Q: The target is 8-oxo-dGTP diphosphatase from Oscillospiraceae.

Target sequence: MCSVSAAILYQHQKLLIGQRKAGDSCPLLWEFPGGKQESNETAERCVVRECREELGIVVKPLSVCYRTVYAYPDRTVRLIFFFVKKVCGKEQTYVHNKLLWVPPDKLKQYSFCPANHELIYKLSHTSLDIFEKIFGD

Starting nanobody, numbered sequentially along the chain: QVQLQESGGGLVQAGGSLRLSCAASGNTDEILIIGWYRQAPGKEREFVAGIILEVTLYADSVKGRFTISRDNAKNTVYLQMNSLKPEDTAVYYCAARLVPEREPYWGQGTQVTVSS

In silico complex, binder last:
Amino acid sequence: MCSVSAAILYQHQKLLIGQRKAGDSCPLLWEFPGGKQESNETAERCVVRECREELGIVVKPLSVCYRTVYAYPDRTVRLIFFFVKKVCGKEQTYVHNKLLWVPPDKLKQYSFCPANHELIYKLSHTSLDIFEKIFGD
Amino acid sequence: QVQLQESGGGLVQAGGSLRLSCAASGNTDEILIIGWYRQAPGKEREFVAGIILEVTLYADSVKGRFTISRDNAKNTVYLQMNSLKPEDTAVYYCAARLVPEREPYWGQGTQVTVSS
């Protein structure tokens, strides 16, 4: 079983999603950016490192949003999704085919990797005032 | 549809503690957000605390004193209220919003009275 940390960024009433490349698992499906935890790495350090590596940005984790365990045919993955705040930088497509900022209520217009389906369903029905409270000081 | 049943209210001295419970039954898998509101006499119902996904949210007036938690196996949400003040006196309501429904379901309310 491997552990993956993923980042949920919120700015200007939109969430950041990334499209996986054609050669990847779940090809061309959408995801929240993230990756595998390394040895001796906390989930929080992992999400910070992955945002730097995949997006070229520095983030601060705010809270764990969602945890799940997903069984793929060849492995089981433990996923931890963090709400994170961007500290600095402009996100780049180092590993994604595309990056988009999408209003939460429009998330359902995109096809996501299966491990994300419950999270997307719930986020797409979450009102903006709740996101403002989560991400506000 | 869900039904929400509150319990745990009562009379308590200032500085004391109470734990409220909200047992949910029915279509509980569809709950998006569940939490507590309160209404003091002559005032509008106000948000106290809630849970959405794994995130807990609190009104500023109760932060540090109240803790919301959930036992998913029992479909029950708890509100631990510590360091109670007379201004916490109110009817406390459990409320849940289900996806895709926009209107919340409300419990019947439980009275909390904090005497000085």

A: Every structure and binding outcome here comes from computation rather than experiment.

Q: Does L32→N make the nanobody a weaker binder?

A: Yes, it is predicted to be weaker. In the binder's CDR1, L32 rests against the target's K122. Asparagine trades that contact for hydrogen bonds to T126 and the backbone of H125. These may not repay the cost of taking an amide out of water and losing a nonpolar contact.

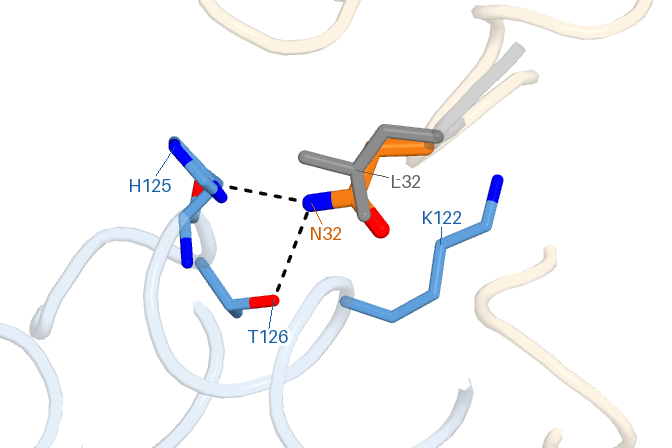
Binder edit L32→N near target K122, H125 and T126, with the old side chain gray, the new one orange and target residues blue. In every panel, a dashed line is a polar contact in that particular model; the discussion ignores those that don't recur across predictions.

Q: I need a binder at least as good as the baseline. Does E30→S clear that bar?

A: Yes, it is predicted to surpass it, and S30 joins the baseline. Neither residue at this CDR1 position keeps a lasting hold on the target, so contacts do not explain the gain. Removing a negative charge may help indirectly.

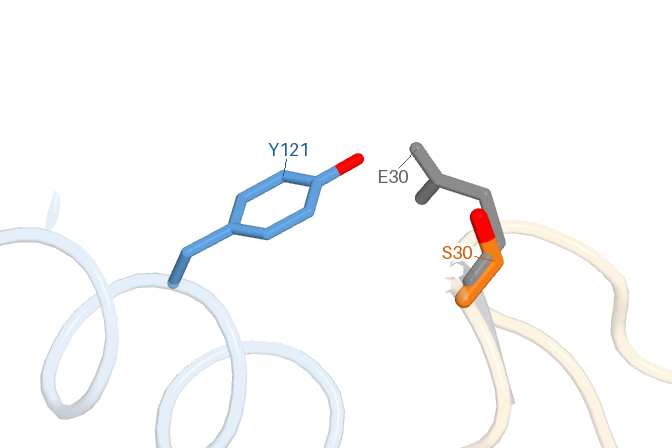
Binder edit E30→S, with target Y121.

Q: Is the variant with D29→G, I33→T and V55→Y a downgrade?

A: Yes, a large predicted downgrade, with no reliable placement on the target. In CDR1, D29 grazes the target's K122 and I33 grazes I130, while V55 in CDR2 leans on F83. Glycine adds flexibility, threonine adds polarity and tyrosine adds bulk. Any of these could be responsible.

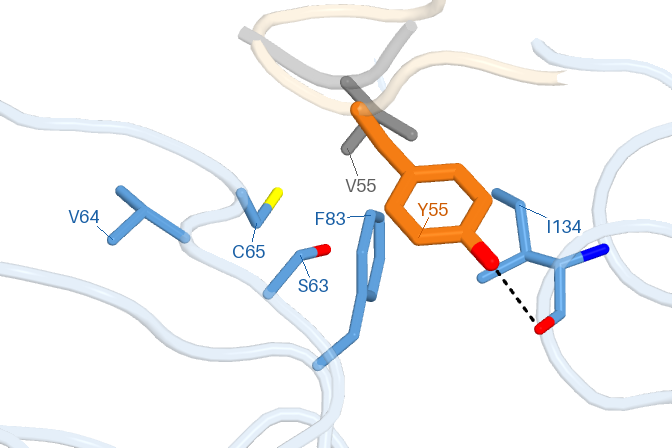
Binder edit V55→Y, with target S63, V64, C65, F83 and I134.

Q: Is L57→W expected to keep, gain or lose binding?

A: It is expected to lose a great deal, and the docking becomes uncertain. L57 in CDR2 only brushes I130 and I134 on a target helix. Light contact need not mean spare room, and tryptophan's rigid double ring may be too large here.

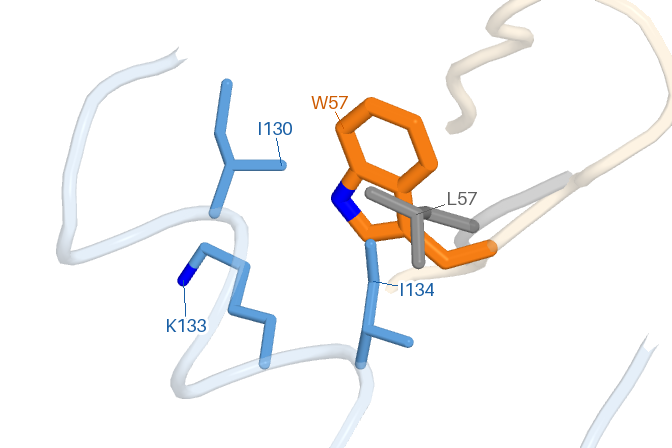
Binder edit L57→W laid onto the baseline's pose, with target I130, K133 and I134.

Q: Would L32→E, E54→Q and P100→H together tighten or loosen the grip?

A: They are predicted to loosen it sharply, leaving no dependable pose. In the baseline, L32 meets the target's K122 and H125, and P100 in CDR3 also meets H125. E54 in CDR2 lies along the strand from C65 to R67, bonding backbone to backbone with C65, hydrogen-bonding to R67's backbone and forming a salt bridge with its side chain. Glutamine lacks the charge for that bridge, though the other edits could matter as much.

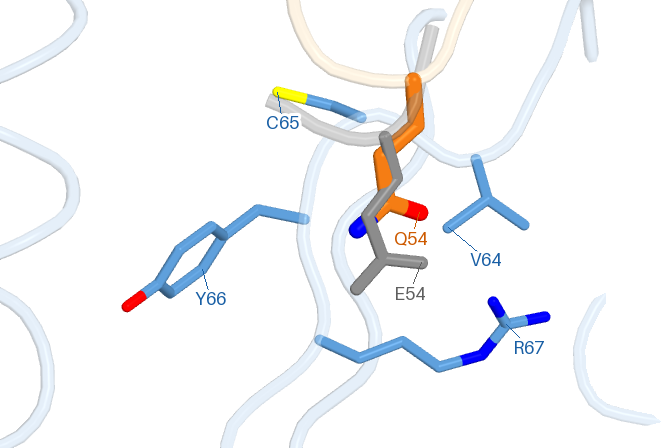
Binder edit E54→Q, with target V64, C65, Y66 and R67.

Q: Does R97→Y weaken binding?

A: Yes, greatly in the prediction, and the binder's position becomes unclear. R97 in CDR3 donates a hydrogen bond to the backbone of the target's H125. Tyrosine replaces a flexible, positive side chain with a stiff, neutral ring, which may suit neither this spot nor the loop around it.

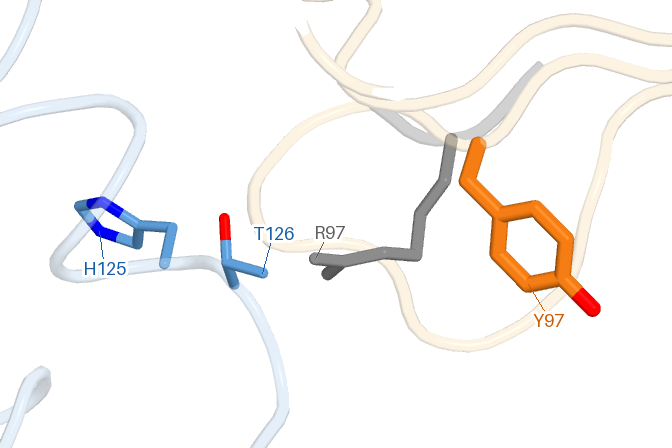
Binder edit R97→Y, with target H125 and T126.

Q: Does the variant with I52→T, V55→A and L57→I at least match the baseline?

A: No, it is predicted to fall far short, without a convincing pose. I52 sits against the target's T126 and I130, V55 against F83, and L57 just reaches I130 and I134. Threonine and alanine remove nonpolar surface, while isoleucine shifts a branch toward the backbone. Together they plausibly spoil CDR2's fit to this hydrophobic patch.

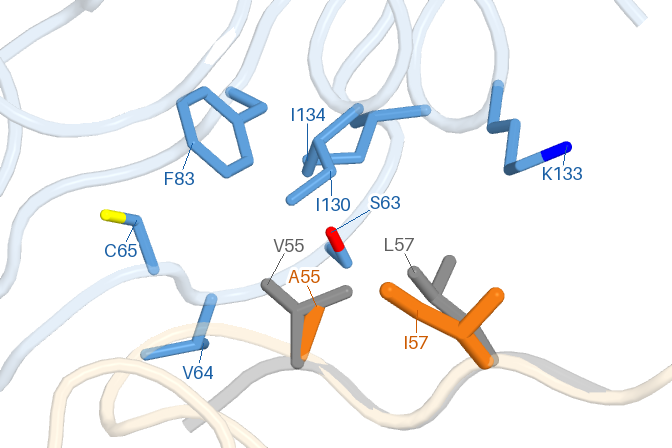
Binder edits L57→I and V55→A laid onto the baseline's pose, with target S63, V64, C65, F83, I130, K133 and I134.

Q: Should D29→E, E54→Q and V55→I count as a step down?

A: Yes, a steep one by prediction, with no trustworthy complex. D29, near the target's K122, and V55, against F83, each grow by a carbon. E54 again loses the charge that pairs with R67. Its recurrence makes E54→Q a suspect, but neither variant isolates it.

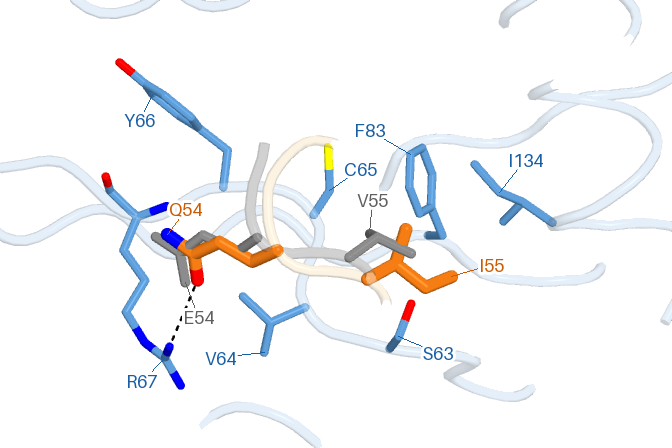
Binder edits E54→Q and V55→I, with target S63, V64, C65, Y66, R67, F83 and I134.

Q: Is I34→M likely to keep, gain or lose binding?

A: It is likely to lose binding. Neither residue at this CDR1 position makes consistent contact with the target, so the interface offers no direct explanation. Branched isoleucine may support the loop better than flexible methionine.

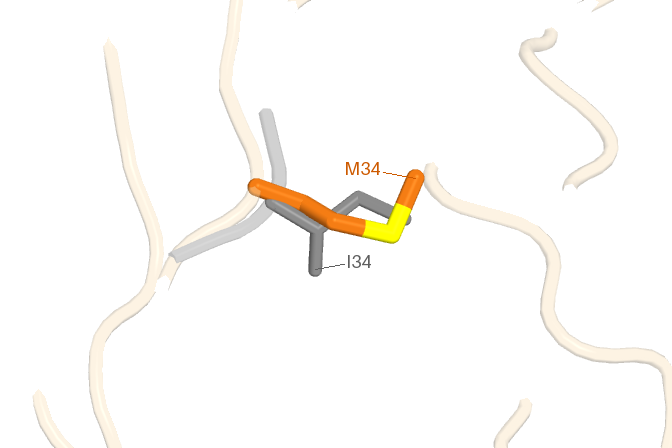
Binder edit I34→M, with no target residue close enough to be drawn.

Q: Would I33→V tighten or loosen the hold?

A: It is predicted to loosen it. Valine keeps isoleucine's branching with one carbon fewer. Both only skim the target's I130, so the contacts give no clear reason for the drop.

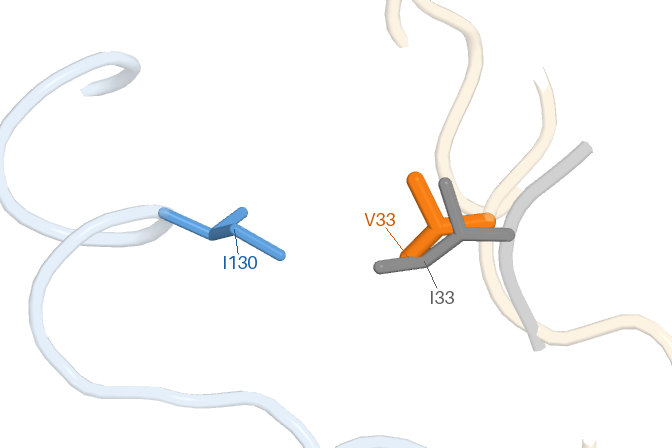
Binder edit I33→V, with target I130.

Q: Do R97→K and V99→I make a weaker binder?

A: No, a stronger one is predicted, and both edits enter the baseline. K97 stays positive but gives up the hydrogen bond to the target's H125, so that bond appears dispensable. Further along CDR3, I99 keeps valine's contacts with Y121 and H125 and also reaches K122. Fuller coverage of this helix may explain the gain, although the edits cannot be credited separately.

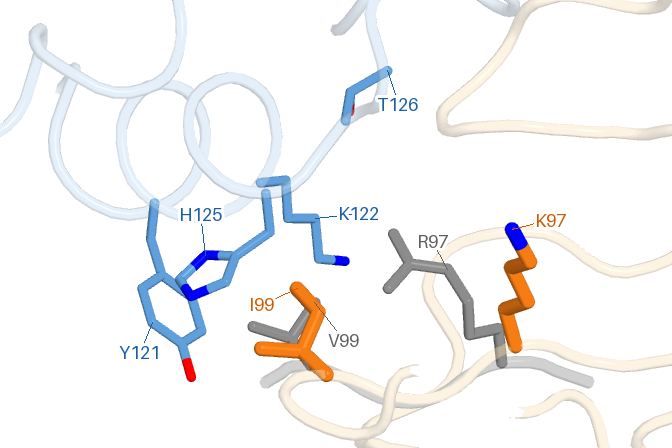
Binder edits V99→I and R97→K, with target Y121, K122, H125 and T126.

Q: Does the variant with L53→I, L57→V and I99→P hold up against this baseline?

A: No, it is predicted to be far weaker and cannot be placed with confidence. L53 in CDR2 spans the target's strand residues C65 and Y66 and its helix residue K122. L57 now lies against K133 and I134, and I99 against Y121, K122 and H125. The edits reshape or shorten all these side chains, and proline also constrains the CDR3 backbone, so the cause is unresolved.

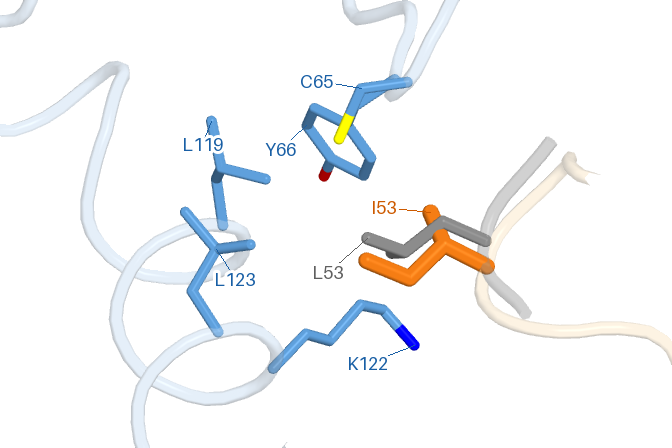
Binder edit L53→I, with target C65, Y66, L119, K122 and L123.

Q: Is L53→I with I99→Y a downgrade?

A: Yes, a severe predicted downgrade, with the binding arrangement in doubt. Isoleucine branches earlier than leucine and may fit poorly between the target's C65, Y66 and K122. Tyrosine could equally crowd the helix face at Y121 and H125.

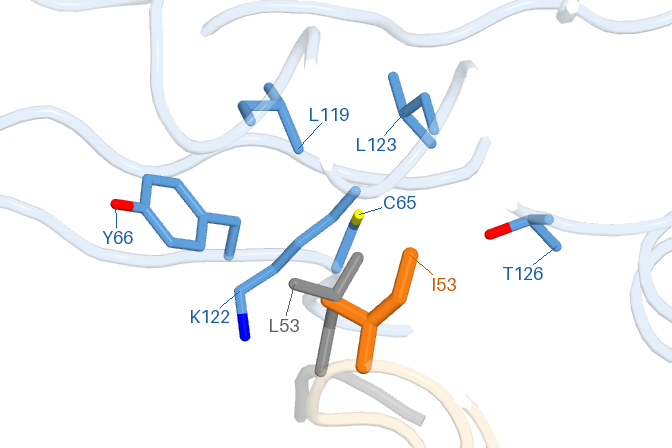
Binder edit L53→I, with target C65, Y66, L119, K122, L123 and T126.

Q: On the present baseline, is I33→V expected to keep, gain or lose binding?

A: It is likely to keep it, and the baseline stays unchanged. I33 here rests on the target's I130, whereas valine only brushes it. The same edit was unfavorable before the CDR3 changes, so its effect may depend on the surrounding sequence.

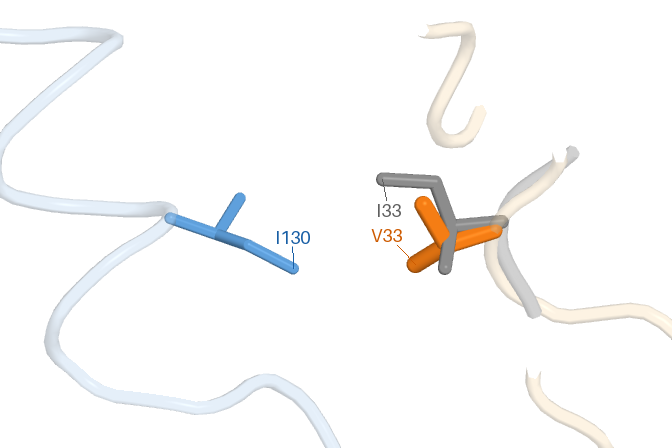
Binder edit I33→V, with target I130.

Q: Would L32→M, L53→D and I99→P tighten or loosen the grip?

A: They loosen it greatly in the prediction, and no credible pose emerges. All the original side chains touch the target's K122, with L32 and I99 also meeting H125. Aspartate might seem a good partner for lysine, but it puts a charge where L53 offers a nonpolar surface to C65 and Y66. That is a plausible cost, inseparable here from those of methionine and proline.

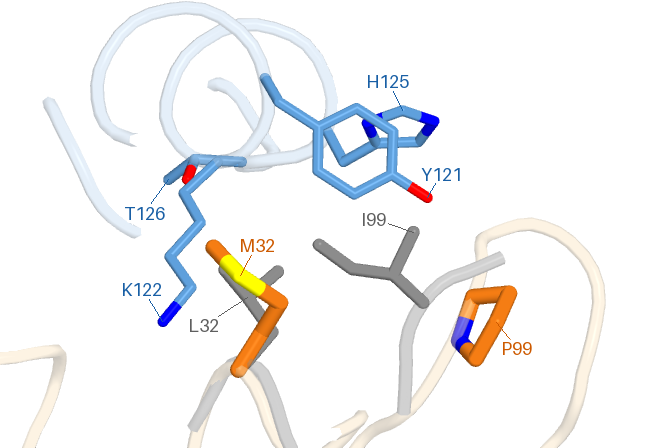
Binder edits I99→P and L32→M laid onto the baseline's pose, with target Y121, K122, H125 and T126.

Q: Do S30→R, I33→V and I52→Y weaken binding?

A: No, predicted binding is much stronger, and all are carried forward. Y52 retains isoleucine's contacts with the target's T126 and I130, extends to F83 and I134, and hydrogen-bonds to T126. Tyrosine suits such a site, offering a ring to the hydrophobic residues and a hydroxyl for a polar partner. V33 rests on I130, while R30, like serine, makes no lasting contact. Y52 is the likeliest source of the gain, though it is not tested alone.

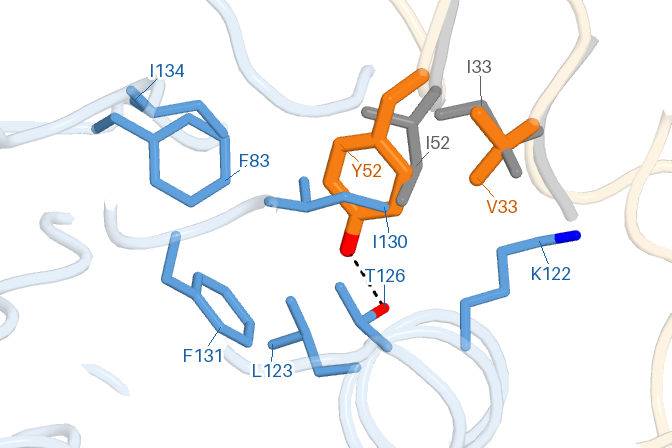
Binder edits I52→Y and I33→V, with target F83, K122, L123, T126, I130, F131 and I134.

Q: Does the variant with Y52→H, E54→F and V55→I clear the baseline's bar?

A: No, it is predicted to fall well below it, with no secure placement. Histidine offers a smaller, more polar ring to the patch around the target's I130 and I134. Phenylalanine cannot form E54's salt bridge with R67, and isoleucine adds bulk beside F83. Their separate effects are unknown.

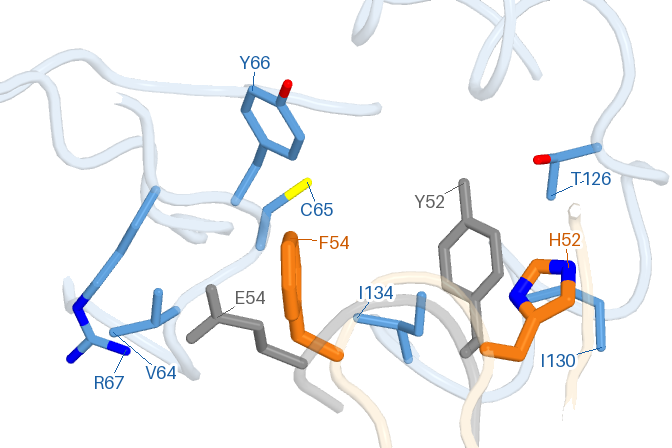
Binder edits Y52→H and E54→F, with target V64, C65, Y66, R67, T126, I130 and I134.

Q: Which design is best overall?

A: It is the one that differs from the start by E30→R, I33→V, I52→Y, R97→K and V99→I. It is predicted to bind far better, with a confidently modelled interface.

Final sequence: QVQLQESGGGLVQAGGSLRLSCAASGNTDRILVIGWYRQAPGKEREFVAGIYLEVTLYADSVKGRFTISRDNAKNTVYLQMNSLKPEDTAVYYCAAKLIPEREPYWGQGTQVTVSS

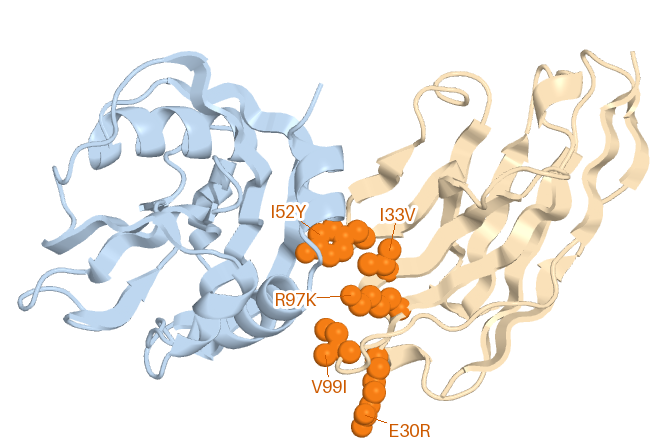
The whole final complex, with the target pale blue, the binder pale orange and side chains that differ from the start as orange spheres.

Q: What does this target want from a binder?

A: The predictions favor a largely nonpolar interface centered on CDR2, with a few well-placed polar bonds. The binder's Y52 covers the target's F83, I130 and I134 and hydrogen-bonds to T126. E54 pairs with the strand backbone at C65 and supplies a negative charge for R67. Beside them, medium-sized aliphatic residues fit: L53 against C65 and K122, and V55 against F83.

On the target's helices, the predictions favor similar side chains: L32 at K122 and H125, I99 at Y121, K122 and H125, V33 at I130, and L57 at K133, which framework residue F47 also meets. Away from steady contact, they favor keeping I34 and replacing the glutamate at binder position 30.

The clearest things to avoid, each predicted to weaken binding alone, are tryptophan at binder position 57, tyrosine at 97, asparagine at 32 and methionine at 34. Every variant that alters L53, E54 or V55, or puts proline or tyrosine at 99, also fares much worse, but always alongside other edits, so those warnings are less certain.